Biochemist: The site on this low-complexity protein from an unclassified Nostoc is mostly helical and mixes hydrophobic side chains with charged ones. How can a nanobody cover the greasy parts without leaving polar groups stranded?

The target sequence is: MEITTEQLLTKYVAGERNFAGIDLKRATDTAGIELLKGANLRGINLRGANLHSADLKGVDLSRAELTGANLCSADLRGANLSEAILVGANLRSASLGSANLTCACLESANLIPI

The starting nanobody is: QVQLQESGGGLVQAGGSLRLSCAASGSISEPVILTWYRQAPGKQREWVATMHPGGRLNYASSVEGRFTLSRDNAKNTVYLQMNSLKPEDTAVYYCNLFQDDEGYWGQGTQVTVSS

Here is the predicted structure of the unmutated complex.
């Protein structure tokens, strides 16, 4: 299911945590790009989600379920991924500068090249 | 259904101030995203400022330090306080409200800053 950044953020704040398999529509304007920057998405379930090229700078994805997620070319600079489950996630070409990966599970994740 | 009405625009000299209002005619439901945009003649619409769900504020770099968002829940109204106005701030200003998977737009208010 394709959803926008506005839908993701408002549904999360309303208490929804299950976003498995979504296709996140990439924001093309500055307001949409800036909307998730620094956002609290702690504990979100994004298992198998398509996050290709998403702008996730500074986002709190601590304890997120990201098993099998597509994060190819995503911008995760400064993101908090502590304790996230990234088993089998595609992080090819993702930007991870200053990201917090403390206790993240990266078994079988694709990190080539970052 | 929500209808939005912007007001508070006008003609002001450079260095002056205006406060824009965006009044909602229906209930504002949480969670909500409240955004101001502006559009000058012949230009693309430009993002100005956003109030995130929960009240976090974010500003375009061109206005940060000069513009301030605020909200009066009792009046269902969002404000944009614009200080130290410059001629390049001249535009029609629009408010946008996103709630319940729907986006709502006002019709805009003209701001003209003379040098």
């Amino acid at each position: 299911m394709e959803i926008t950044t506005e839908q993701l953020l408002t549904k999360y704040v309303a208490g929804e945590r299950n976003f498995a398999g979504i296709d996140l529509k990439r924001a093309t304007d500055t307001a949409g790009i800036e909307l998730l920057k620094g956002a609290n998405l702690r504990g979100i379930n994004l298992r198998g989600a398509n996050l290709h090229s998403a702008d996730l700078k500074g986002v709190d994805l601590s304890r997120a379920e990201l098993t099998g997620a597509n994060l190819c070319s995503a911008d995760l600079r400064g993101a908090n991924l502590s304790e996230a489950i990234l088993v089998g996630a595609n992080l090819r070409s993702a930007s991870l500068g200053s990201a917090n990966l403390t206790c993240a599970c990266l078994e079988s994740a694709n990190l080539i090249p970052i | 259904q929500v209808q939005l009405q912007e007001s508070g625009g006008g003609l002001v000299q450079a260095g002056g101030s205006l406060r824009l209002s965006c009044a909602a005619s229906g209930s504002i439901s949480e969670p909500v995203i409240l955004t101001w945009y502006r559009q000058a003649p012949g230009k693309q619409r430009e993002w100005v400022a956003t109030m995130h769900p929960g009240g976090r504020l974010n500003y375009a770099s061109s206005v940060e330090g000069r513009f301030t968002l605020s909200r009066d829940n009792a009046k269902n109204t969002v404000y944009l306080q614009m200080n130290s106005l410059k001629p390049e701030d001249t535009a029609v200003y629009y408010c946008n409200l996103f709630q319940d998977d729907e986006g709502y737009w006002g019709q805009g208010t003209q701001v003209t800053v003379s040098s």

Structural biologist: We can follow that swap by swap. All structures and binding effects here are computed, and none is measured. Residues are numbered sequentially along each chain, with no antibody numbering scheme.

Biochemist: Take I33V+D101E. In CDR1, I33 lies against target E6, T10 and L35, while D101 in CDR3 forms a salt bridge with target K11. What happens?

Structural biologist: The mutant scores far below the start, which remains the running best. It has no reliable placement on the target. Valine may leave a gap, or the longer glutamate may misalign the salt bridge.

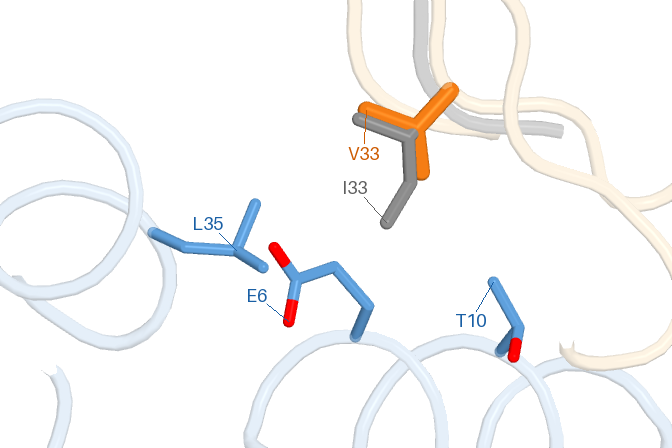
I33V is overlaid on the earlier pose, with the old side chain gray, the new one orange and target E6, T10 and L35 blue. These views use one predicted model apiece and draw its polar contacts as dashes; a bond that most other predictions lack is treated as absent in the text.

Biochemist: What about P31I+V32F in CDR1? P31 touches target T10, V13 and A14, and V32 has no stable partner on the target.

Structural biologist: The modelled interface improves, and both swaps carry forward. I31 meets the same residues, while F32 makes no lasting contact. Isoleucine may fit that helical patch more fully, or phenylalanine may support the loop, but their effects cannot be separated.

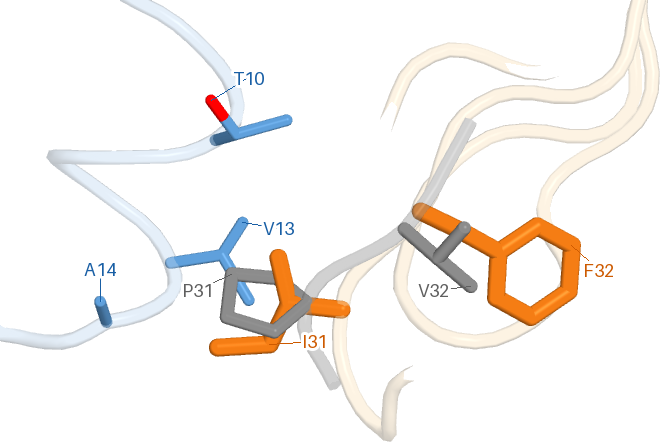
P31I+V32F is shown with target T10, V13 and A14.

Biochemist: And I31W+P53F? I31 covers that patch, and P53 in CDR2 rests beside it, around target L9 and V13.

Structural biologist: The calculation strongly disfavors the pair, so it is dropped. No dependable complex emerges. The aromatic rings may be too bulky, or losing proline may alter the loop.

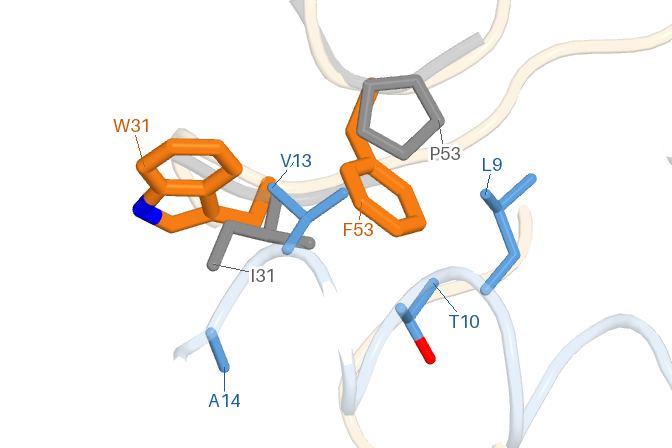
I31W+P53F is overlaid on the earlier pose beside target L9, T10, V13 and A14.

Biochemist: G54 in CDR2 has no consistent target contact. How does G54D fare?

Structural biologist: Predicted binding is improved, and D54 joins the running best. It only grazes target V13, and binder R56 loses its contact with target G38, so the contacts don't explain the gain. Replacing a flexible glycine might steady the loop.

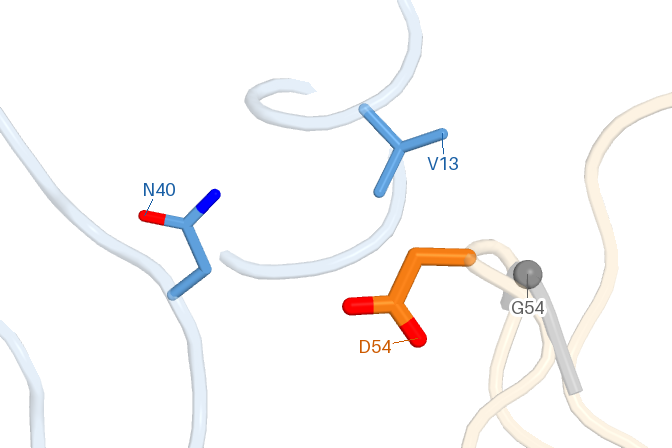
G54D is shown with target V13 and N40.

Biochemist: What of I33L+P53G? I33 contacts target E6, T10 and L35, and P53 contacts target L9, T10 and V13.

Structural biologist: The modelled interface deteriorates sharply, and neither swap stays. The nanobody shifts, with L33 meeting target E6, L9 and T10 and G53 disengaged. Framework W47 trades target T30 and A31 for L35, which binder H52 lets go. Glycine probably sacrifices both packing and stiffness, though leucine's different branching could contribute.

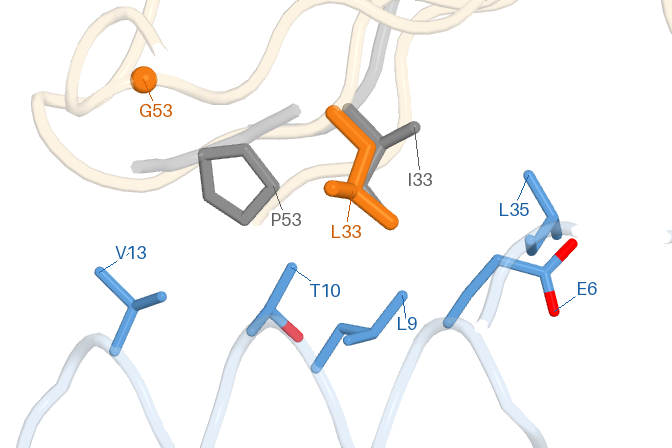
I33L+P53G is shown with target E6, L9, T10, V13 and L35.

Biochemist: In CDR2, H52 leans on target L35, while R56 hydrogen-bonds to the backbone of target K37 and touches A39. What does H52W+R56E do?

Structural biologist: It scores far below the running best and is set aside. Its placement is uncertain. Tryptophan may crowd target L35, and glutamate's side chain cannot donate hydrogen bonds as arginine's does.

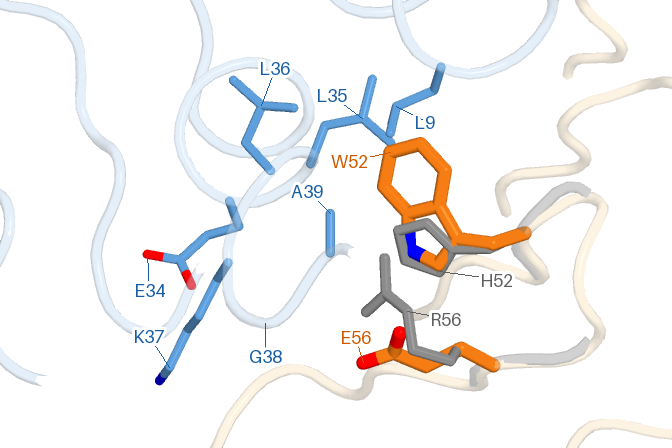
H52W+R56E is overlaid on the earlier pose near target L35, K37, G38 and A39.

Biochemist: Consider I31K+P53V. I31 sits on target T10, V13 and A14, and P53 on target L9, T10 and V13.

Structural biologist: Predicted binding is greatly reduced, so both residues stay as they were. No convincing arrangement is found. Lysine may bring charge onto a largely nonpolar patch, and valine lacks proline's backbone constraint.

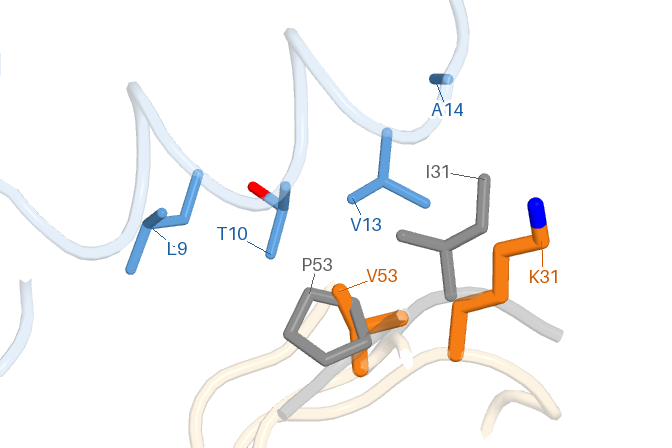
I31K+P53V is shown with target L9, T10, V13 and A14.

Biochemist: And I31L+P53K, starting from those same contacts?

Structural biologist: This mutant is heavily disfavored by the calculation and discarded. There is no trustworthy geometry to inspect, but burying lysine near target L9 and V13 could be costly, and leucine may fit differently from isoleucine.

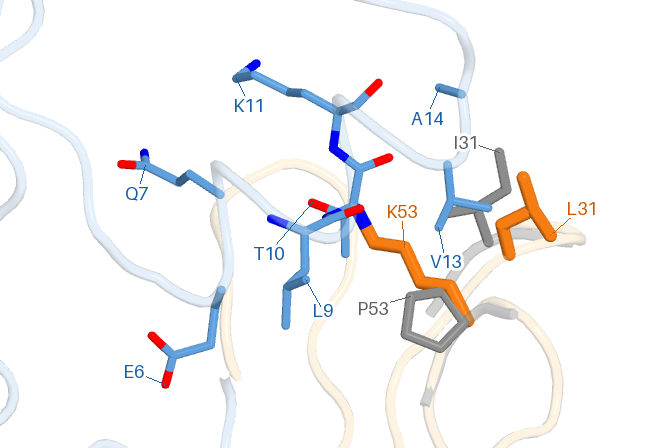
I31L+P53K is overlaid on the earlier pose near target L9, T10, V13 and A14.

Biochemist: G103 in CDR3 makes no persistent contact with the target. What follows from G103S?

Structural biologist: Predicted binding is essentially unchanged, and the running best keeps glycine. Serine finds no steady partner either, although binder P53 loses its contact with target T10. The position probably lies outside the binding surface.

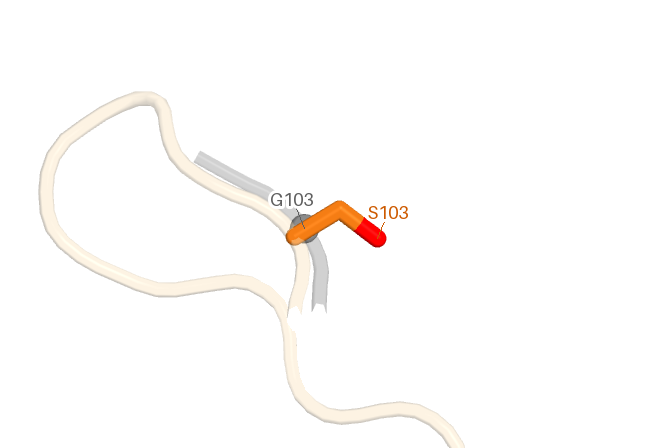
G103S is shown with no target residue near enough to draw.

Biochemist: How about P53L+F98I? P53 meets target L9, T10 and V13, and F98 in CDR3 lies across target E6, Q7 and T10.

Structural biologist: The pair scores far below the running best and is not kept. The model cannot settle on a binding mode. Isoleucine may not replace the ring's broad face against the helix, but losing proline could also account for the drop.

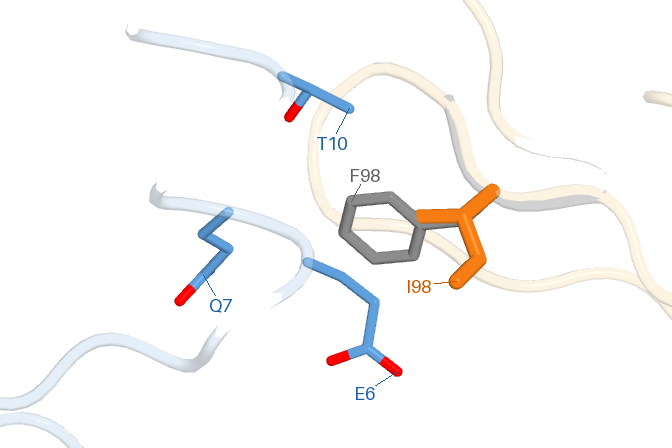
F98I is overlaid on the earlier pose beside target E6, Q7 and T10.

Biochemist: What about H52A+N58L in CDR2? H52 rests on target L35, and N58 only brushes target E34 and K37.

Structural biologist: The calculation favors this mutant, which becomes the running best. A52 just reaches target L35, while L58 now nestles against it. Leucine plausibly offers a better hydrophobic partner than histidine does, although neither swap is tested alone.

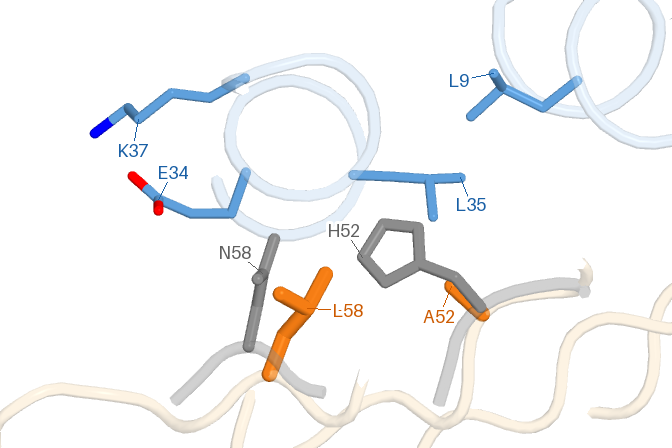
H52A+N58L is shown with target L9, E34, L35 and K37.

Biochemist: R56 now hydrogen-bonds to the backbone of target L35 and K37 and touches A39, while P53 still covers target L9, T10 and V13. What comes of P53I+R56F?

Structural biologist: Predicted binding is sharply reduced, and the running best stands. The nanobody cannot be placed with confidence. Phenylalanine's side chain cannot make hydrogen bonds, which may matter, and isoleucine may disturb the loop.

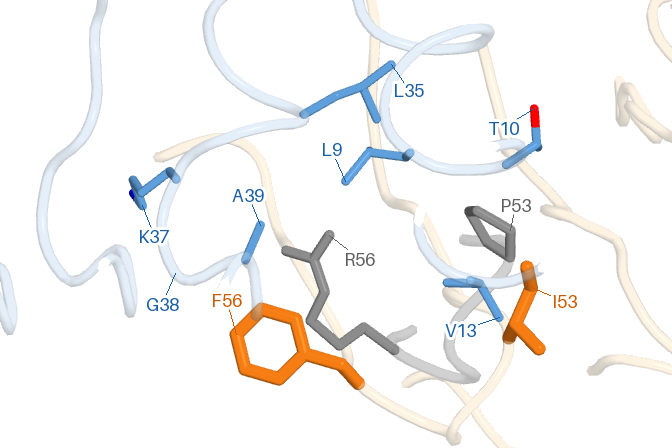
P53I+R56F is shown with target L9, T10, V13, L35, K37 and A39.

Biochemist: And I31L+D54V? I31 contacts target T10, V13 and A14, while D54 skims target V13 and N40.

Structural biologist: The modelled interface deteriorates, so neither is adopted. V54 presses on target V13, but L31 keeps only V13 and A14, and binder P53 loses target L9 and T10. The added hydrophobic contact seems to come at the expense of the neighboring fit.

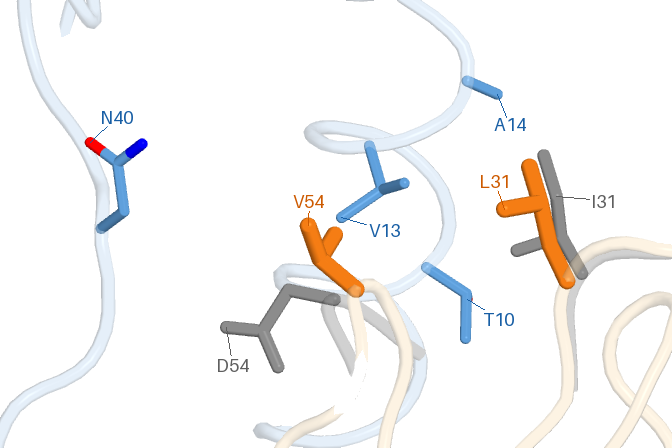
I31L+D54V is shown with target T10, V13, A14 and N40.

Biochemist: What does R56M do alone, given arginine's bonds to the target backbone at L35 and K37 and its contact with A39?

Structural biologist: It scores far below the running best, so arginine stays. The nanobody moves, and M56 has no stable target contact. Methionine is long but has no side-chain donors, suggesting that length cannot substitute for hydrogen bonding.

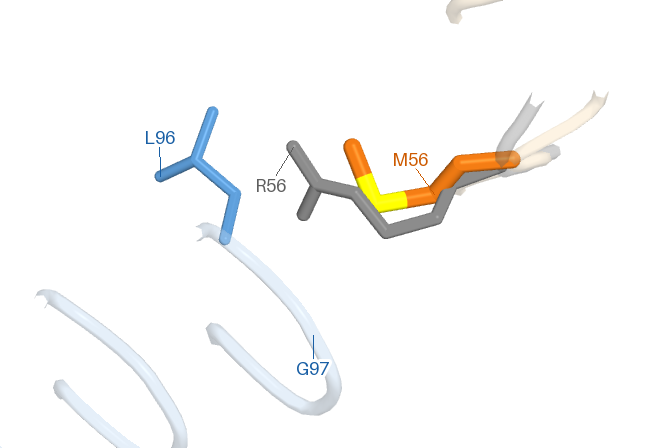
R56M is shown with the old binder overlaid on the new pose, near target L96 and G97.

Biochemist: Take I31H+P53L. Both old residues touch target T10 and V13, with I31 also reaching A14 and P53 reaching L9.

Structural biologist: The modelled interface deteriorates severely, and the pair is left behind. H31 retains only target V13, while L53 keeps T10 and V13 but loses L9. Thinner coverage of the helix is the likely cause.

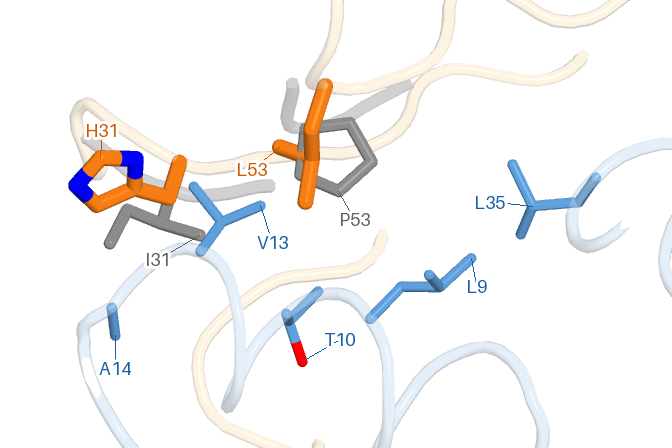
I31H+P53L is shown with target L9, T10, V13, A14 and L35.

Biochemist: And R56G, at the arginine that meets target L35, K37 and A39?

Structural biologist: It is strongly disfavored by the calculation, and R56 is retained. No well-defined complex results. As with methionine, losing the hydrogen bonds to the target backbone probably removes an anchor.

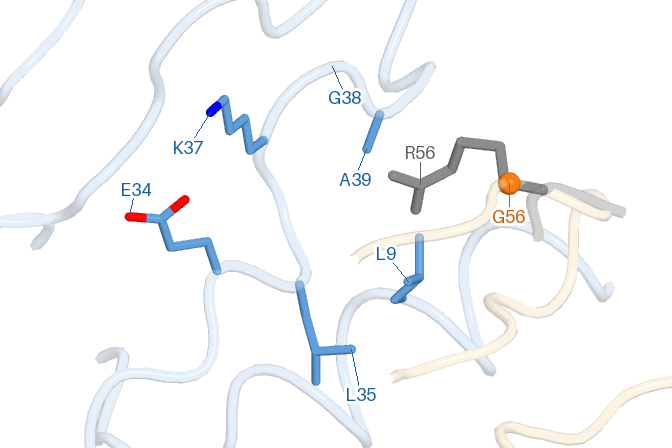
R56G is shown with target L35, K37, G38 and A39.

Biochemist: Which design comes out best overall?

Structural biologist: The one carrying P31I+V32F+H52A+G54D+N58L. It scores far above the start, and its interface is predicted with confidence.

Its sequence is: QVQLQESGGGLVQAGGSLRLSCAASGSISEIFILTWYRQAPGKQREWVATMAPDGRLLYASSVEGRFTLSRDNAKNTVYLQMNSLKPEDTAVYYCNLFQDDEGYWGQGTQVTVSS

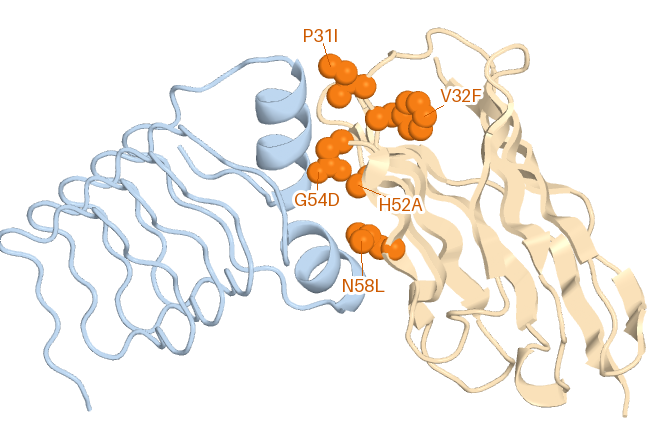
The whole final complex shows the target in pale blue and the binder in pale orange, with side chains that differ from the start as orange spheres.

Biochemist: So what does this target want from a binder?

Structural biologist: The predictions favor compact hydrophobic side chains on the helical face running from target E6 to A14, supplied by I31, I33 and P53, with the ring of F98 alongside. L58 covers target L35, while framework Y37 and W47 meet target A31, and W47 also reaches T30 and E34. Among polar groups, they favor R56 bonding to the target backbone at L35 and K37, and they retain D101 opposite target K11. Aspartate is preferred to glycine at binder position 54, for unclear reasons.

The clearest thing to avoid is replacing R56, since single swaps there greatly reduce predicted binding. Every mutant lacking P53 also scores far lower, though each carries a second swap. With the same caveat, the predictions discourage bulky or charged residues at binder position 31 and changes to I33 or F98.